Engineer: The target is an archaeal clan AA aspartic protease: MGHIYVEALLGDPRRRRVRPVRLLADTGATYLSLPPDLAEELSLRVEGEVELPLADGRAVRAGMALAWLEVSGRGTVVQAAIFDVDEPLLGVMALEALGLAVDPATGELRPTRGFLARA

The starting design is a 69-residue minibinder: DDDDDEVAARWSILFAKIFLNRLEEDDDFDDDIVINILRRLIYYFRRFGLRRLYRLLRRLYRRRRRRRQ

The two are predicted to dock like this:
Amino acid sequence: MGHIYVEALLGDPRRRRVRPVRLLADTGATYLSLPPDLAEELSLRVEGEVELPLADGRAVRAGMALAWLEVSGRGTVVQAAIFDVDEPLLGVMALEALGLAVDPATGELRPTRGFLARA
Amino acid sequence: DDDDDEVAARWSILFAKIFLNRLEEDDDFDDDIVINILRRLIYYFRRFGLRRLYRLLRRLYRRRRRRRQ
């Protein structure tokens, strides 16, 4: 119940390189968070940096790249934070962008209000 | 409490700038994807009190919505 993995398709914003990636759904994380080697494999263009505080009190300089994120047939472009994370994380803002939430009782993703991809 | 908001505001501004530059370079995104992104940016800018690009984002959103219809 504490660790929920989500199968996703990740790629560049134009979907020129899209591949399946297993993401750890982490409601304590704000952003889709990717290690640099994965961002490089996906040919993501890092176009800025912001200093992010981590839960352990450290601060990291995280790059921002736009990425295609697709989960459960829902896809859009999200911001990804690029830094030395132990494994790819699916954060709350990325779930919200797809109109999805994690059901803590089942570990499954479920639709929420507010996803308007077909509007 | 305002430290988290400051970080989120910086990310939202950067997201907007990067996305708007991509639209200007090569705008071949699906309309529903552009609408999704602009709606989210408008929400973030309202949430964090960001005014500089807000009017532009709303104008682009309304234009894309009209085109989509």

How does it sit on the target?

Analyst: The structures and binding effects are all computed, not measured, and may be mistaken. The binder's first helix lies across the target's strands, with W11, L14, F15, I18 and F19 covering a largely nonpolar surface around target M64 and L66. Further along, binder R22 pairs with target E47.

In the following loop, binder D28 and D30 form salt bridges with target R14 and R15, while F29 rests against target P13 and R14. The second helix brings I33, N36, I37, R40 and Y44 to target W68, T76, V77, M93 and A97.

Engineer: Would the binder bind better or worse after R22Y?

Analyst: Far better, by prediction. The arginine pairs with target E47 but also sits beside the like charge of target R45. Tyrosine lies against target P13, R45 and L66, and makes a backbone hydrogen bond with target R14. Relieving the repulsion and adding ring contacts probably outweighs the lost salt bridge. This design becomes the parent, on which further mutations are made.

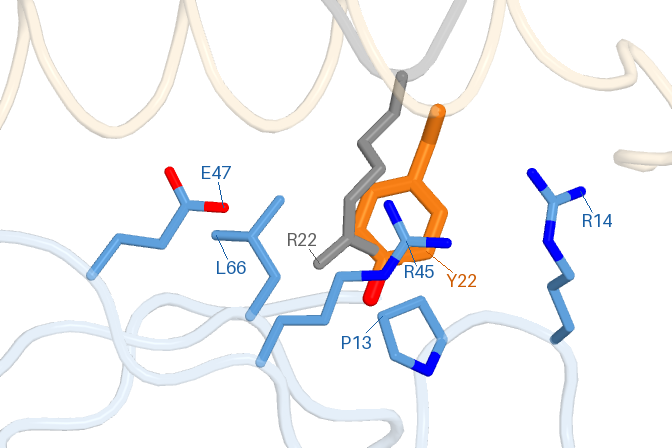
R22Y, with the old side chain gray, the new one orange, and target P13, R14, R45, E47 and L66 blue. The close-ups each come from a single predicted structure, whose polar contacts are dashed; some don't hold up in repeat predictions, and the text doesn't count them.

Engineer: Tell me whether L53S leaves the binder binding better or worse than the parent.

Analyst: Neither; predicted binding looks about equal. This position is in the binder's third helix, where neither leucine nor serine keeps contact with the target. The parent retains L53.

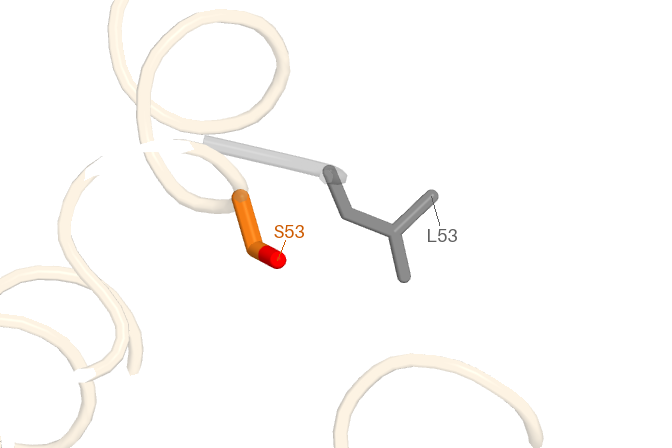
L53S, with no target residue near enough to draw.

Engineer: Would D26A, F29M and R40Q together hurt the binder's grip?

Analyst: Yes, they are predicted to weaken it greatly. In the loop, alanine loses a backbone hydrogen bond with target R14, and methionine only grazes target P13. In the second helix, glutamine gives up arginine's hydrogen bond to the target V77 backbone and its packing against A97 and F115. With all these sites loosening, no single mutation can be blamed.

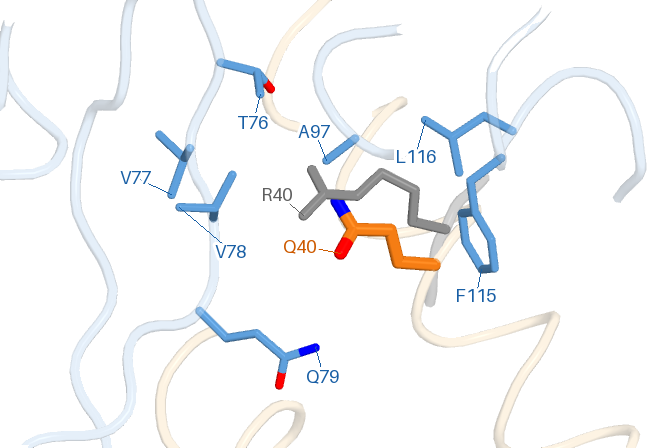
R40Q near target V77, Q79, A97 and F115.

Engineer: What would you expect if A8M, F29Y and R39G were applied?

Analyst: Expect roughly unchanged binding. Binder M8 reaches target M93, Y29 preserves the ring contact with target P13 and R14, and position 39 only brushes target F115 either way. The loop seems to accept another aromatic ring, but none of these mutations is kept.

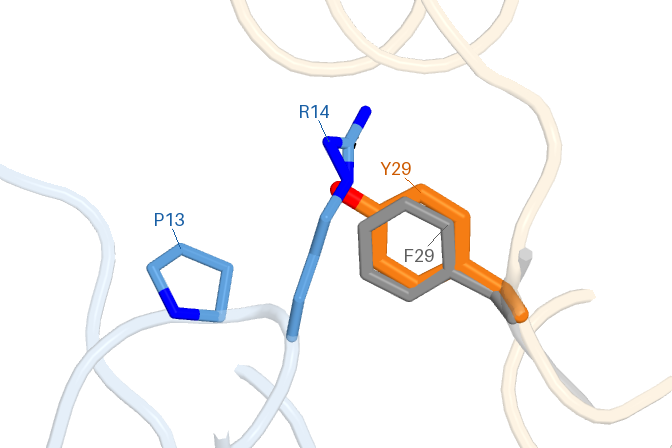
F29Y beside target P13 and R14.

Engineer: Might a design with D4E, V7E and F15L bind more poorly?

Analyst: Yes, much poorer binding is expected. Binder position 4 loses a marginal contact, and position 7 trades packing against target P53 for a hydrogen bond to the target E51 backbone. L15 still meets target M64, L66 and Q79. Leucine may fill that site less well than a ring, or a charge may suit position 7 badly; the effects are not separated.

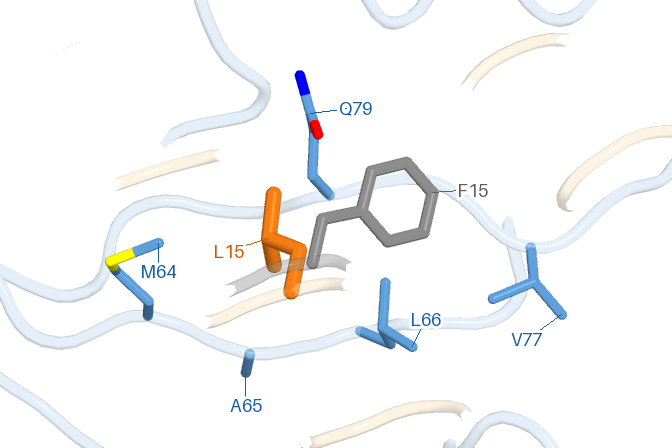
F15L among target M64, L66, V77 and Q79.

Engineer: If we introduced W11M, should we expect the binder to improve?

Analyst: No, expect no meaningful change. Methionine keeps tryptophan's contacts with target Y31, V50 and M64, and touches Q79 in place of A81. A flexible nonpolar chain apparently serves this patch about as well as the large ring. The parent stays as it is.

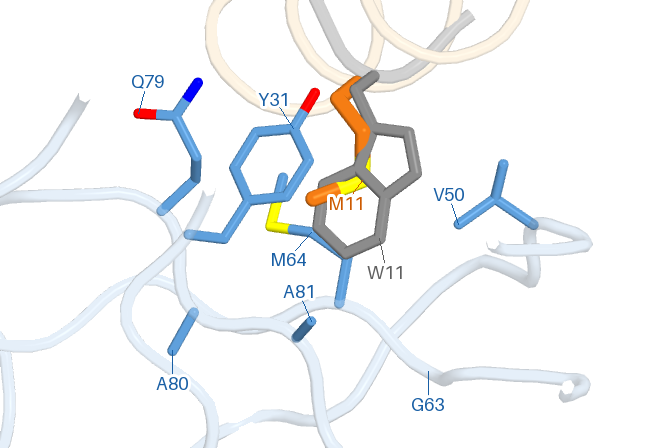
W11M among target Y31, V50, M64, Q79 and A81.

Engineer: Would binding be better or worse after F15Y, I33V and Y43H?

Analyst: Far worse, the prediction suggests. Binder Y15 keeps phenylalanine's partners, but position 33 moves from target W68 to V77, and position 43 lets go of target F115. Binder N36 and R40 also lose contacts. The second helix seems less well seated, though the added hydroxyl at 15 could contribute too.

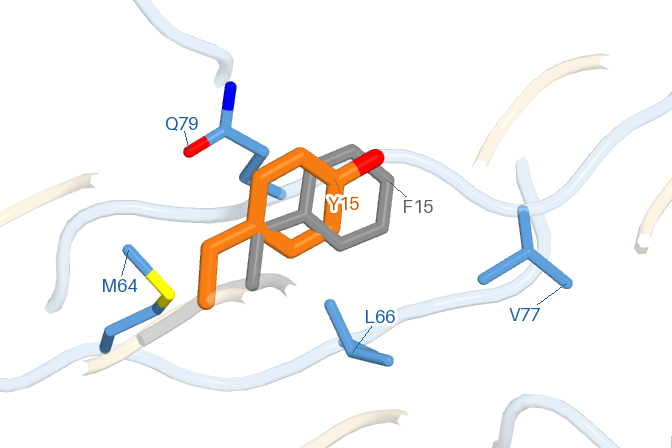
F15Y with target M64, L66, V77 and Q79.

Engineer: Tell me whether Y44R binds better or worse than the parent.

Analyst: Neither; computed binding is about level. Arginine lies against target M93 as tyrosine does, presumably using the nonpolar stretch of its side chain. The mutation is not carried forward.

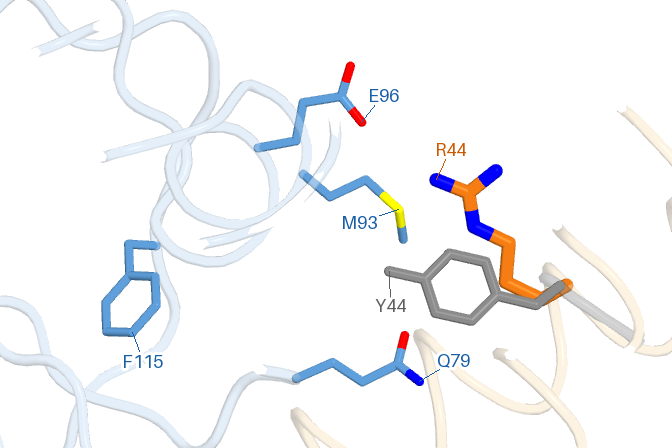
Y44R near target Q79, M93, E96 and F115.

Engineer: Would D28W, R40H and Y44M hurt the binder's grip?

Analyst: Yes, a large loss is predicted. Binder W28 replaces a salt bridge to target R14 with packing, and Y22, D26 and F29 also lose contacts with that arginine. Binder H40 still touches target A97 but makes no hydrogen bond to V77, while M44 retains target M93. The missing polar contacts are a plausible cause.

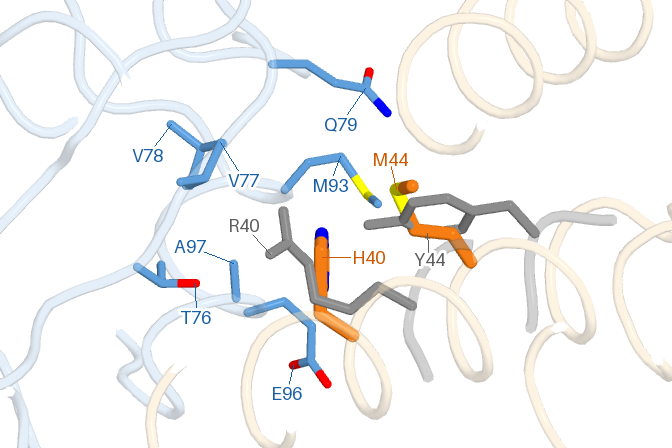
R40H and Y44M near target V77, Q79, M93 and A97.

Engineer: What would you expect from W11M, I18A and D30E?

Analyst: Expect stronger binding, probably. Binder M11 covers target Y31, V50, M64 and Q79. The smaller A18 keeps target E47 and L66 but leaves M64, and E30 preserves the salt bridge with target R15. Binder R10 gains a hydrogen bond to the target E49 backbone and contact with V50, although F15, F19 and R40 shed some packing.

Smaller side chains may let the first helix settle differently. W11M alone makes little difference, so the gain seems to need one or both of the others. All three enter the new parent.

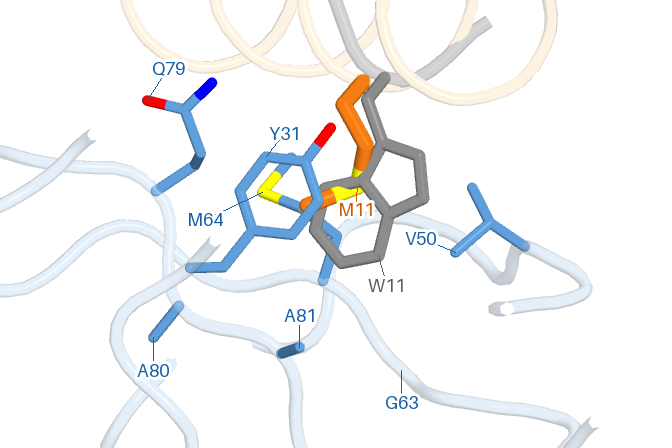
W11M against target Y31, V50, M64 and Q79.

Engineer: Might I42A be expected to bind more poorly?

Analyst: Yes, poorer binding is expected. Neither side chain has a lasting contact with the target, so the interface does not explain it. Isoleucine may support the binder's own fold from the second helix, and it stays.

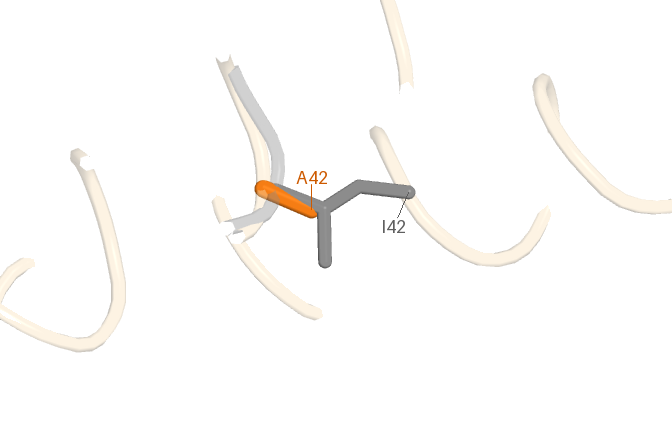
I42A, with no target residue close enough to show.

Engineer: If we introduced I33V, Y44R and L53S, should we expect improvement?

Analyst: No, expect much the same binding. Binder V33 still meets target W68, R44 still meets target M93, and S53 remains off the interface. Keeping the same partners probably explains the tolerance. The parent is unchanged.

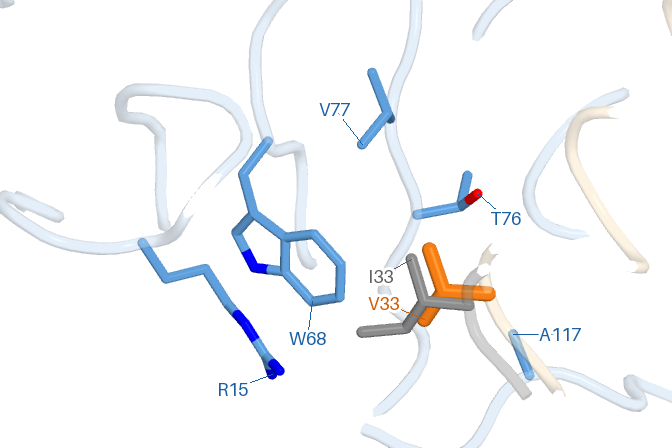
I33V near target R15, W68, T76 and V77.

Engineer: Would the binder do better or worse with F15Y alone?

Analyst: Worse, according to the prediction. Tyrosine retains target L66, V77 and Q79, adds V78, and even forms a hydrogen bond to the V77 backbone. Those gains do not account for a decline. Perhaps stripping water from the hydroxyl costs more than the new bond repays. The parent keeps phenylalanine.

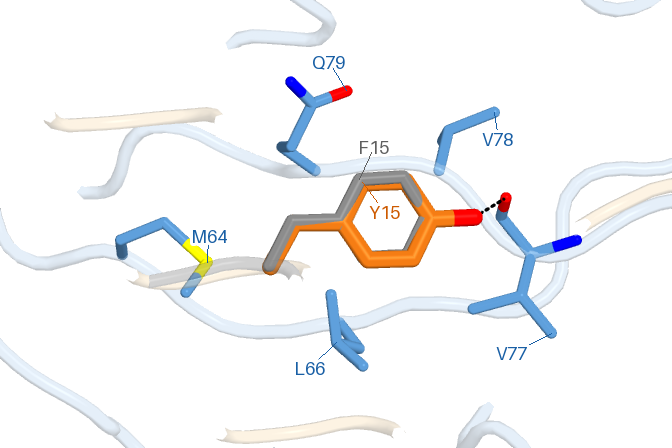
F15Y among target L66, V77, V78 and Q79.

Engineer: Tell me whether L14N, F15W and D28F leave binding better or worse.

Analyst: Much worse, as modelled. Binder N14 loses target G48, the bulkier W15 loses target V77, and F28 rests against target P13 and R14 with no salt bridge. Binder R10 also releases target E49 and V50. Poorer fit along the first helix and the lost charge pair may both matter.

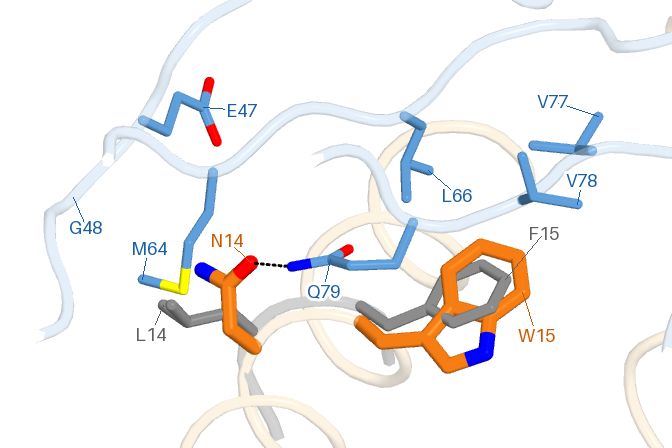
F15W and L14N near target G48, M64, L66, V77 and Q79.

Engineer: Would F15R, A18Y and Y22E hurt the binder's grip?

Analyst: Yes, predicted binding falls sharply. The design cannot be placed reliably on the target, so its new contacts are unknown. In the parent, all three positions touch target L66. Replacing two rings with charges around that leucine while enlarging the residue between them plausibly disrupts the patch.

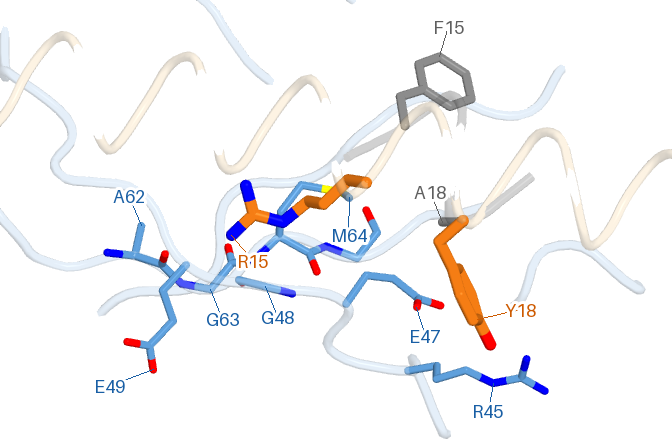
F15R and A18Y laid onto the parent's pose, near target R45, E47, G48 and M64.

Engineer: What would you expect from I33V by itself?

Analyst: Expect binding to stay about level. The shorter valine still reaches target W68. Binder N36 gains hydrogen bonds to the backbone of target A97 and F115, while binder F15 loses target V77, with no evident net benefit. The parent keeps I33.

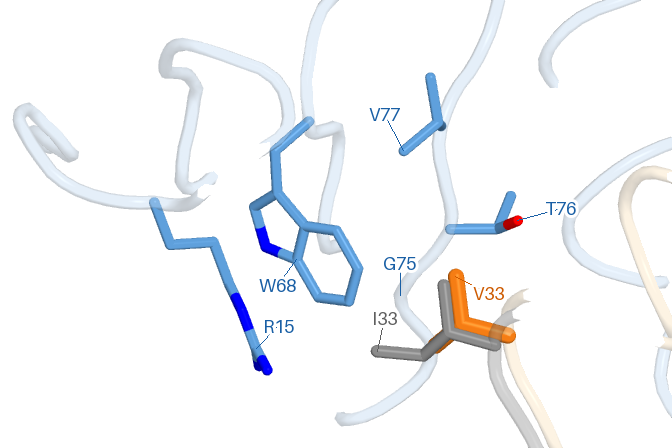
I33V beside target W68, T76 and V77.

Engineer: Might K17R bind more poorly?

Analyst: No; predicted binding is similar. Although it lies in the binder's first helix, position 17 makes no sustained target contact with either side chain, and the charge is conserved. Lysine stays.

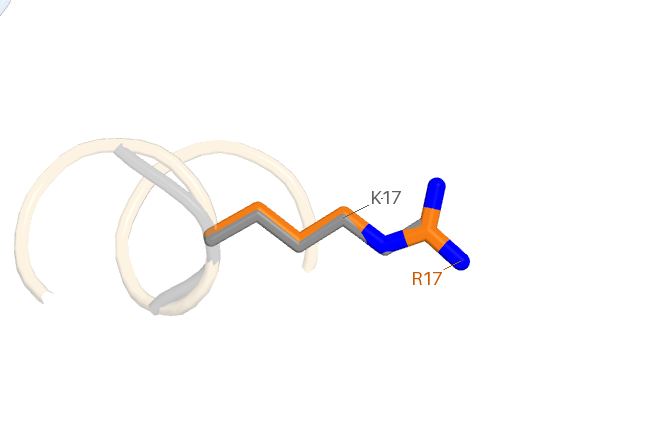
K17R, with no target residue within drawing range.

Engineer: If we introduced D26E, E30S and I37M, should we expect improvement?

Analyst: No, expect a steep decline. Binder E26 retains the backbone hydrogen bond with target R14, and M37 still touches target V77, but S30 loses the salt bridge to target R15. That is the most visible loss, though binder F15 also leaves target V77, so altered packing around the methionine could share the blame.

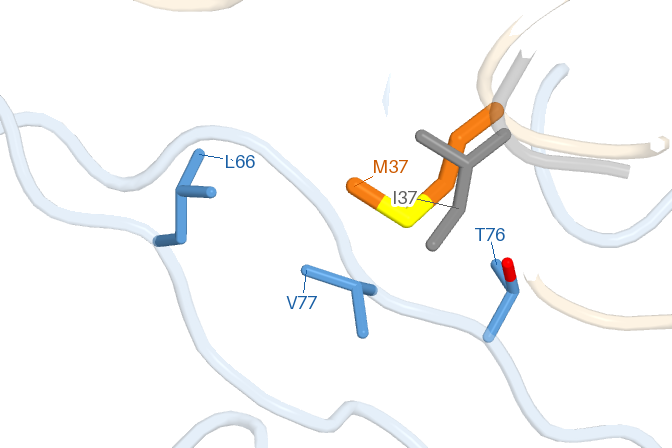
I37M near target L66, T76 and V77.

Engineer: Would binding be better or worse after E30K, I33F and R40L?

Analyst: Far worse, by prediction. Binder K30 reverses the charge that pairs with target R15, and F33 leaves target W68 for P13 and V77. Binder L40 touches target V78 but cannot make arginine's hydrogen bonds to T76 and the V77 backbone. The whole binder shifts, perhaps because it loses polar anchors while gaining bulk.

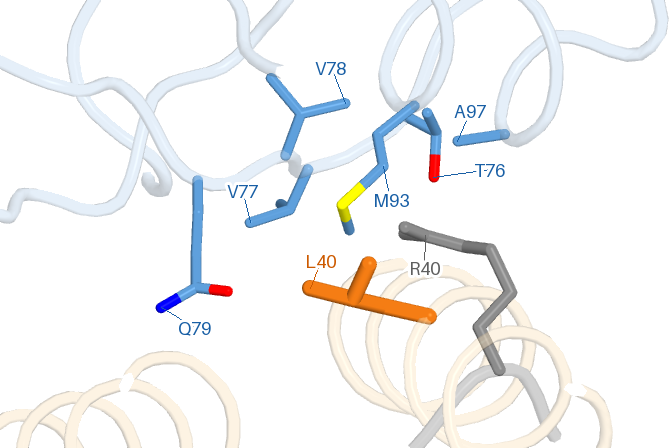
R40L near target T76, V77, V78 and A97.

Engineer: Which design comes out best overall?

Analyst: The one carrying W11M, I18A, R22Y and D30E. It is predicted to bind far better than the start, and its interface is modelled with confidence. Its sequence is: DDDDDEVAARMSILFAKAFLNYLEEDDDFEDDIVINILRRLIYYFRRFGLRRLYRLLRRLYRRRRRRRQ

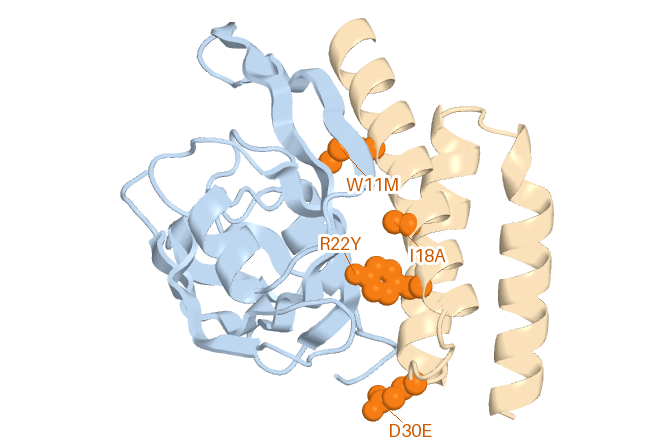
The final complex, with the target pale blue, the binder pale orange, and the side chains changed from the start as orange spheres.

Engineer: What does this target want from a binder?

Analyst: The predictions favor a helix with a nonpolar face over target V50, M64 and L66. On the binder, that means methionine or tryptophan at 11, leucine at 14 and phenylalanine at 15, with alanine at 18 doing well alongside M11 and E30. The clearest single gain is tyrosine at 22, replacing a positive charge beside target R45.

They also favor a loop with acidic residues at 28 and 30 facing target R14 and R15, and an aromatic ring at 29. In the second helix, the best design keeps R40 for hydrogen bonds to target T76 and V77. The evidence for these positions, and for L14, comes from combined mutations and is less certain. Binder position 33 accepts isoleucine or valine, and 44 accepts tyrosine or arginine.

The predictions argue against adding a hydroxyl at binder 15 or trimming I42 to alanine, even though it lies off the interface. More tentatively, they disfavor placing charges over target L66 and trading the loop's salt bridges or R40's hydrogen bonds for nonpolar contact.